The target is an NAD-binding protein from Nocardia.

Target sequence: MDAAPTVKIAVNYLILHALQALSESITLLQHAELDAGRFVEMINDSIFPGPVYGGYGNAIATSTFTPPGFTTTLGLKDLRLALSAADDLGTHLPTGPVLHDVFATAVEQIGAELDWASVAEVTRQRSTGRPR

Starting nanobody, numbered sequentially along the chain: QVQLQESGGGLVQPGGSLRLSCAASGSISDMDSMGWYRQAPGKQREPVAISVYVGVKYYAEPVKGRFTISRDNAQNKVYLQMNSLKPEDTAVYYCWLERFSTGEDSWGQGTQVTVSS

All structures and changes in binding described here are predictions, not measurements.

## Variant 1: F100V

The F100V variant is predicted to bind the target worse than the starting design. It replaces an aromatic ring in CDR3 with a small branched side chain. Neither sequence can be placed reliably on the target, so contacts cannot explain the difference. The starting design remains the current lead.

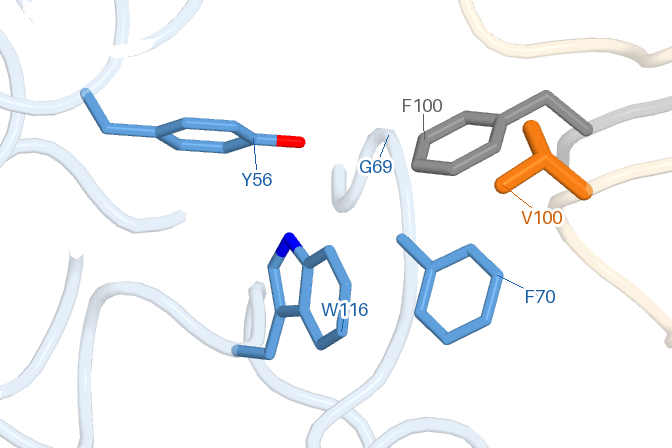
F100V near target Y56, G69, F70 and W116, with the old side chain gray, the new one orange and target residues blue. Dashes in these pictures mark polar contacts in a single prediction; the description keeps to bonds found in a majority of the models.

## Variant 2: Y58V

The Y58V variant binds better, according to the prediction, and becomes the current lead. A defined complex now emerges, with this CDR2 valine against target M1 and the helical residues A3, A4 and V7. A compact hydrophobic group plausibly lets the nanobody approach these small side chains more closely than tyrosine does.

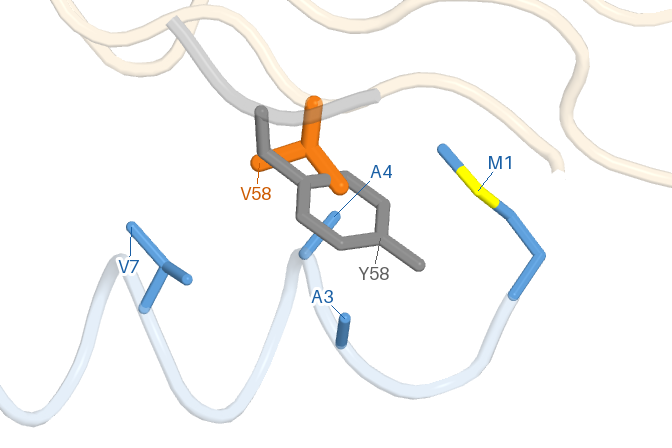
Y58V with target M1, A3, A4 and V7.

## Variant 3: I50D+S101N

With I50D+S101N, predicted binding worsens sharply, and the complex loses definition. In the current lead, I50 of CDR2 rests on target M1 and A4, while S101 of CDR3 grazes target G69, F70 and L74. Placing a charge against nonpolar side chains may be costly, though asparagine could also contribute. Neither mutation is kept.

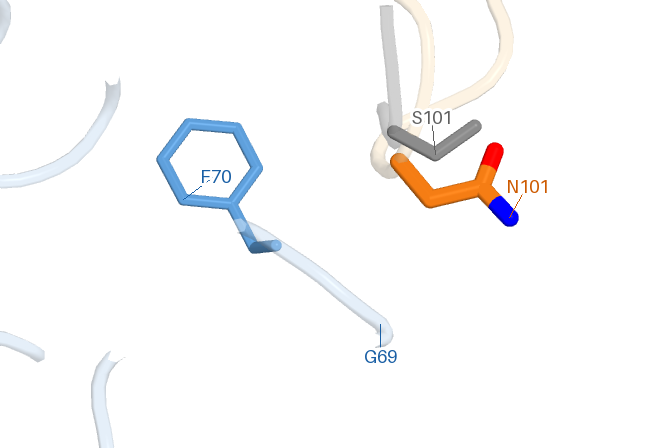
S101N beside target G69 and F70.

## Variant 4: I50L+F100L

Judged against the current lead, the I50L+F100L variant's modelled hold is much looser, with no dependable orientation. Binder F100 ordinarily lies against target F70 and W116, and leucine lacks its flat ring. Leucine at 50 only moves a branch point. Both positions stay hydrophobic, which suggests that shape matters at one or both.

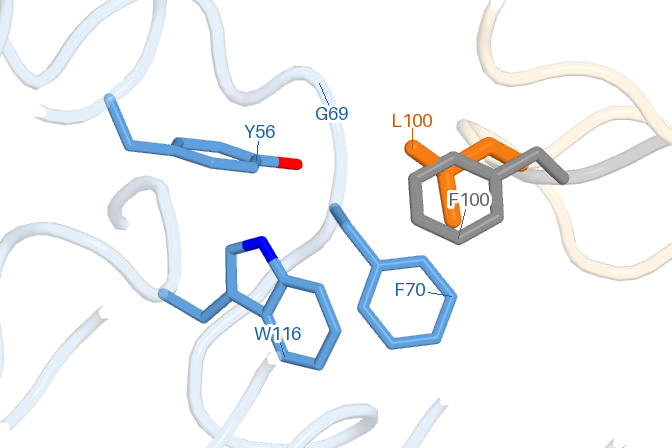
F100L with target Y56, G69, F70 and W116.

## Variant 5: V52Y+S101Y

In the prediction, V52Y+S101Y falls far short of the current lead. Binder V52, in CDR2, lies against target K8, whose long hydrocarbon stem can accept nonpolar contact. Large rings here and at the lightly engaged position 101 leave no credible complex. Crowding at either site is a possible cause.

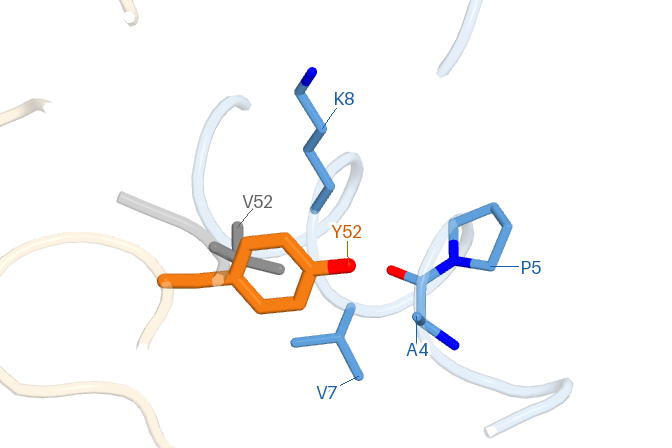
V52Y with target A4, P5, V7 and K8.

## Variant 6: I50S+S101G

Per the model, I50S+S101G impairs recognition, and the nanobody's placement becomes uncertain. Serine offers little of the nonpolar surface that I50 presents to target M1 and A4, while glycine may loosen CDR3. Their effects cannot be separated, and the current lead stands.

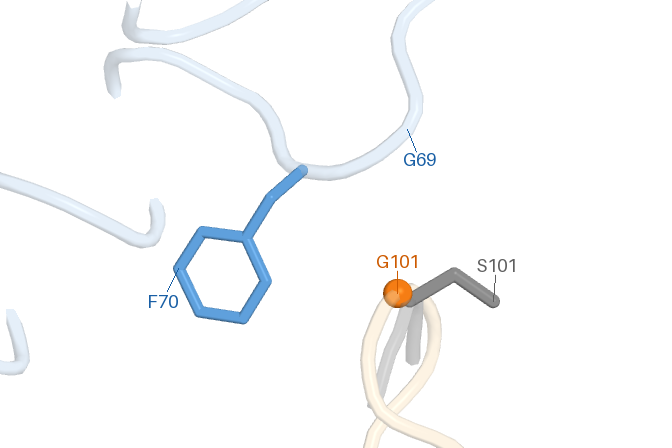
S101G beside target G69 and F70.

## Variant 7: E98S+F100L

The E98S+F100L variant is predicted to bind far worse, with no settled arrangement on the target. In the current lead, E98 of CDR3 forms a salt bridge with target K8. Serine removes that charge just as leucine removes the ring facing target F70 and W116, so the value of the bridge itself remains unknown.

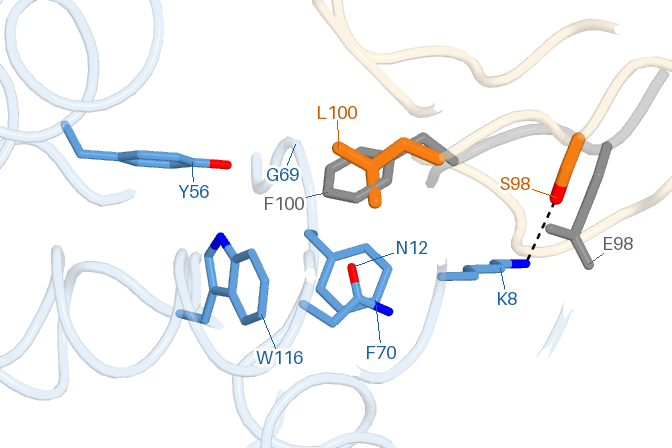
E98S+F100L with target K8, N12, Y56, G69, F70 and W116.

## Variant 8: F100D+S101Y

The F100D+S101Y variant binds much worse, by the model's estimate, and gives no reliable complex. Aspartate would probably pay a price for shedding water beside the target rings that F100 contacts. An aromatic side chain one position further along does not compensate and may add strain of its own.

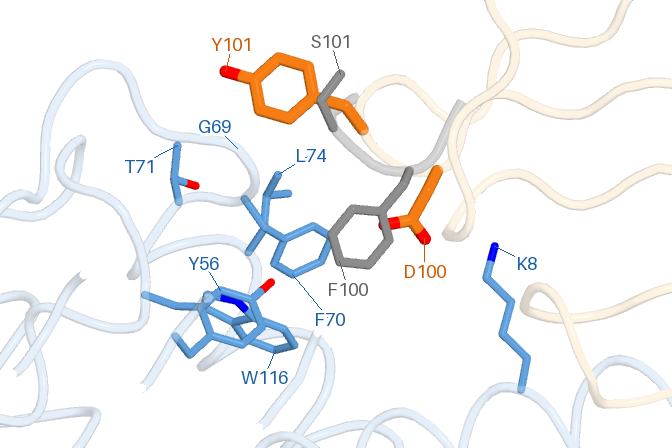
F100D+S101Y with target K8, Y56, G69, F70, T71, L74 and W116.

## Variant 9: F100Y+S101L

For F100Y+S101L, computed binding deteriorates greatly, and the interface is unresolved. Tyrosine retains the ring that meets target F70 and W116 but adds a hydroxyl, while leucine adds bulk where serine only brushes the target. Either could disturb CDR3, so tyrosine alone is not ruled out.

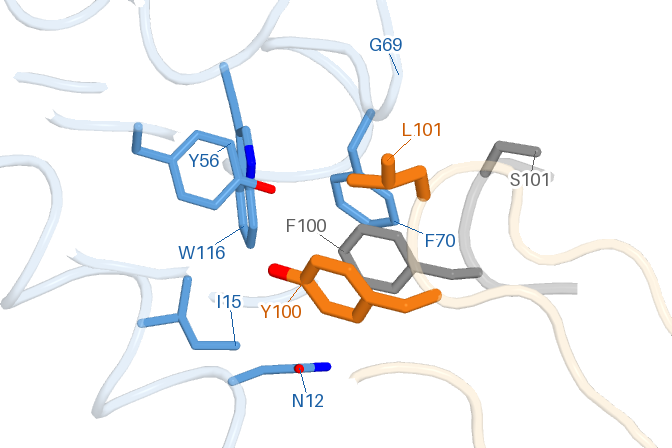
F100Y+S101L with target N12, I15, Y56, G69, F70 and W116.

## Variant 10: F100I

Relative to the current lead, the F100I variant's predicted grip is far weaker. This single mutation is enough to leave the nanobody without a defined position. Isoleucine is strongly hydrophobic, so the site beside target F70 and W116 appears to depend on phenylalanine's reach and flat shape.

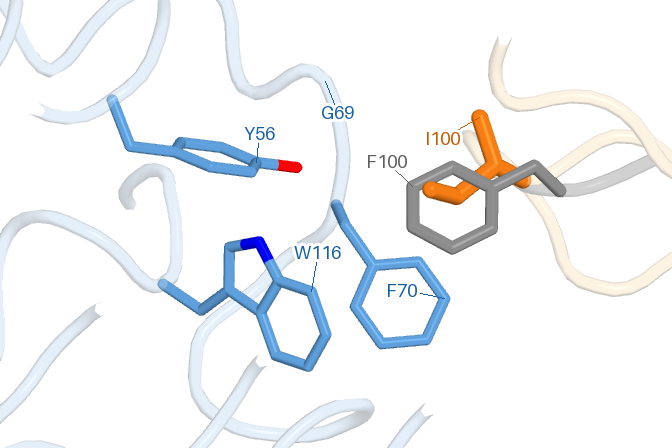
F100I with target Y56, G69, F70 and W116.

## Variant 11: S101D

When modelled, S101D underperforms the current lead and has no trustworthy placement. Serine's light contact with target G69, F70 and L74 evidently does not make the position free to vary. This patch offers no positive side chain to pair with aspartate, although an effect on CDR3 conformation is also possible. Y58V remains the only mutation carried forward.

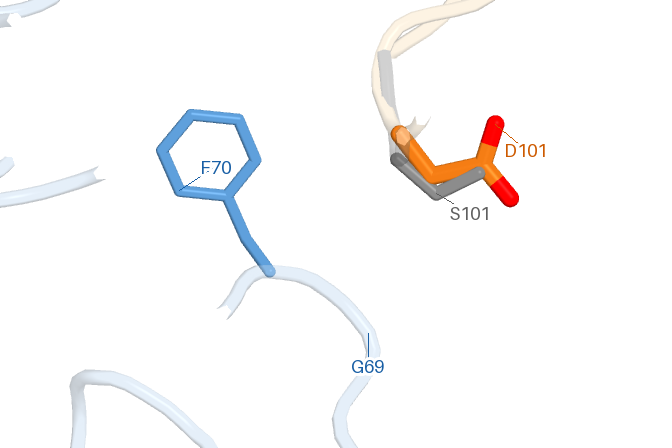
S101D beside target G69 and F70.

## Variant 12: V52I+G103Q

The model indicates that V52I+G103Q greatly enhances recognition, and this variant becomes the current lead. Binder I52 keeps the contact with target K8 and extends to V7. In CDR3, Q103 reaches target F70, where glycine makes no lasting contact. Elsewhere, binder M31 meets target P51, while binder I50 leaves target A4. Both mutations plausibly fill unused space, and neither can take sole credit.

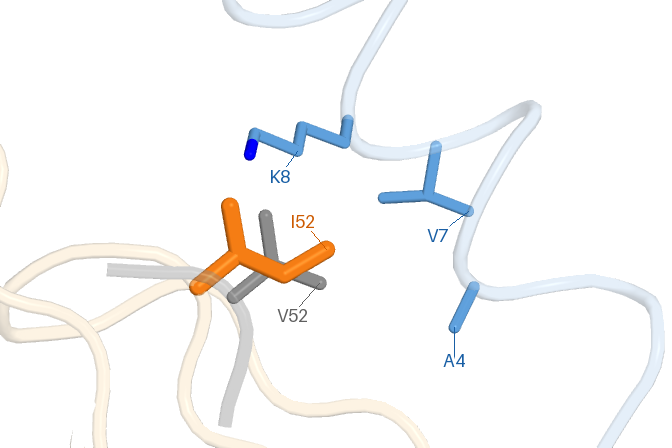
V52I with target A4, V7 and K8.

## Variant 13: K57I+V58W

The K57I+V58W variant is expected to bind worse and is set aside. Binder position 57 makes no persistent target contact with either side chain. W58 retains target A3 and A4 but loses valine's contacts with M1 and V7, and binder M31 parts from target P51. As with the original tyrosine, a large ring seems to fit poorly here, though K57I may contribute indirectly.

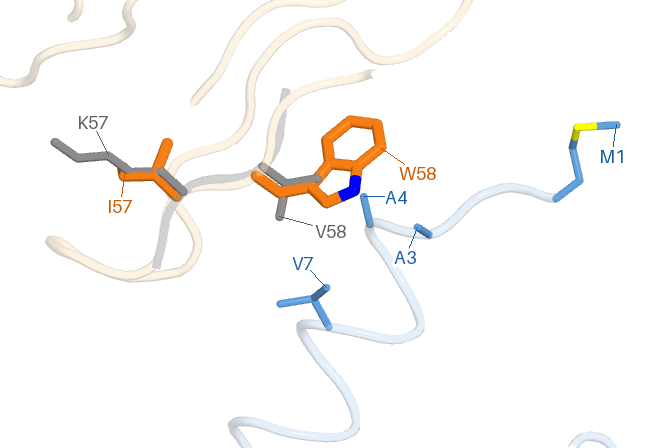
K57I+V58W with target M1, A3, A4 and V7.

## Variant 14: I52D+F100I

The I52D+F100I variant binds far worse, in the calculation, and cannot be positioned reliably. Aspartate might seem a natural partner for target K8, but it removes the nonpolar surface that I52 lays against V7 and K8. Since F100I is already damaging alone, the cost of I52D is uncertain. The current lead is unchanged.

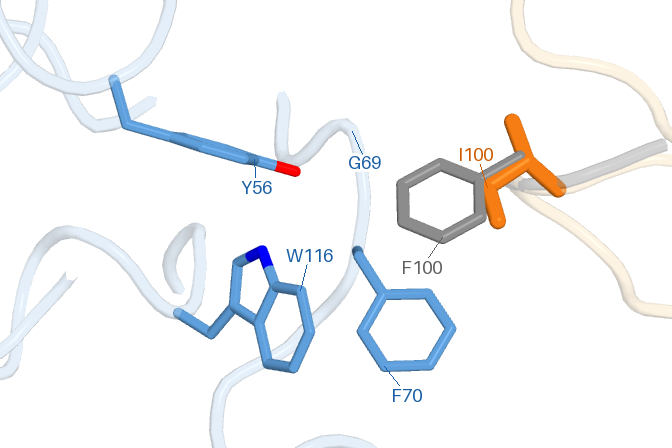
F100I, with the variant superimposed on the earlier design's complex, near target Y56, G69, F70 and W116.

## Variant 15: M31W+S33D

With M31W+S33D, both in CDR1, predicted binding improves, giving a new current lead. Methionine contacts only target P51, whereas tryptophan spreads across target I15, P51, V52 and Y56. D33 forms a salt bridge with target K8, where serine has no steady partner. The broad ring and the complementary charge both look well suited, but neither is tested alone.

The rest of the interface adjusts. Binder Y53 now lies against target K8 and hydrogen-bonds to it, and binder I50 regains target A4. Binder E98 gives up its bridge to K8, and F100 loses target W116, so neither contact appears indispensable.

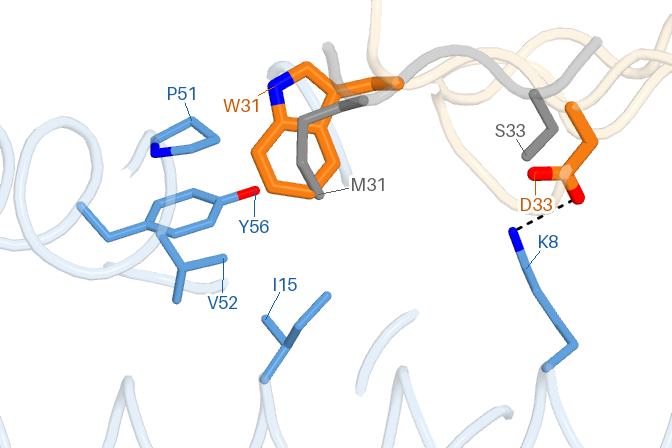
M31W+S33D with target K8, I15, P51, V52 and Y56.

## Variant 16: I52L+Y53K

Compared with the current lead, the I52L+Y53K variant's computed hold is much looser. Binder L52 still contacts target V7 and K8, so suspicion falls mainly on its CDR2 neighbor. Y53 hydrogen-bonds to target K8 and N12 and covers K8, V11 and I15. Lysine keeps only the bond to N12 and brings a like charge near K8. A restored bridge from binder E98 to K8 and a new contact between binder A60 and target M1 do not compensate. Both mutations are discarded.

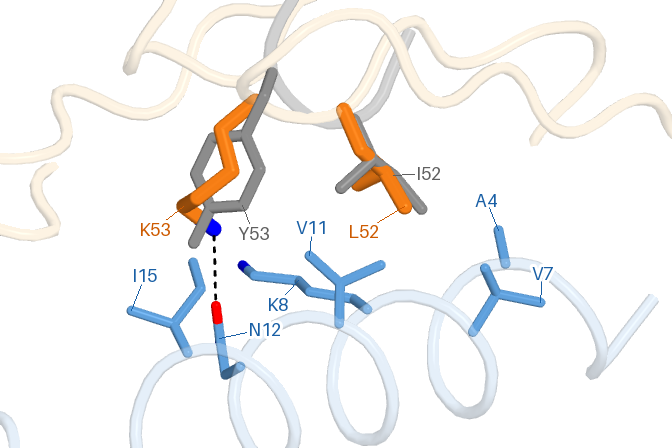
I52L+Y53K with target A4, V7, K8, V11, N12 and I15.

## What the target asks of a binder

The best design is variant 15, which carries M31W+S33D+V52I+Y58V+G103Q. It has a confidently modelled interface and is predicted to bind far better than the starting nanobody.

Final sequence: QVQLQESGGGLVQPGGSLRLSCAASGSISDWDDMGWYRQAPGKQREPVAISIYVGVKVYAEPVKGRFTISRDNAQNKVYLQMNSLKPEDTAVYYCWLERFSTQEDSWGQGTQVTVSS

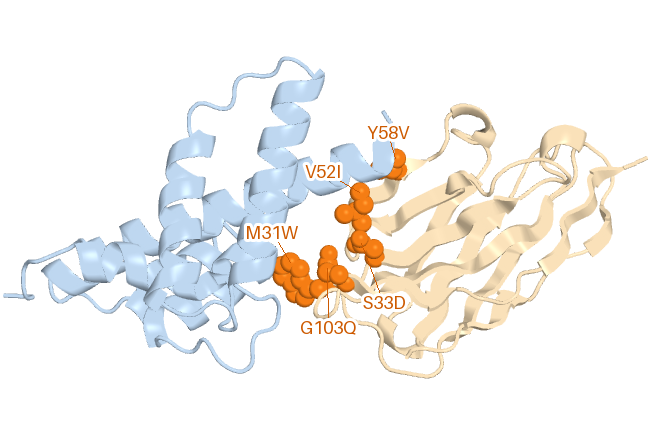
The final complex, with the target pale blue, the binder pale orange and side chains that differ from the start as orange spheres.

The predictions favor compact hydrophobic side chains along the target's N-terminal helix: binder I50 on A4, I52 on V7 and K8, V56 on V11, and V58 on A3, A4 and V7. Target K8 is best served by an acidic partner at binder position 33 together with Y53, which combines a nonpolar ring with hydrogen bonds to K8 and N12.

Aromatic rings are favored on either side: binder W31 across target I15, P51, V52 and Y56, and binder F100 against the target's G69–F70 loop. Binder Q103 extends that contact over F70 and L74.

The predictions argue against aliphatic replacements for F100, large rings at 58 and aspartate at 101. Replacing I50, putting a ring or charge at 52, or placing lysine at 53 also looks unfavorable, though that evidence comes only from paired mutations.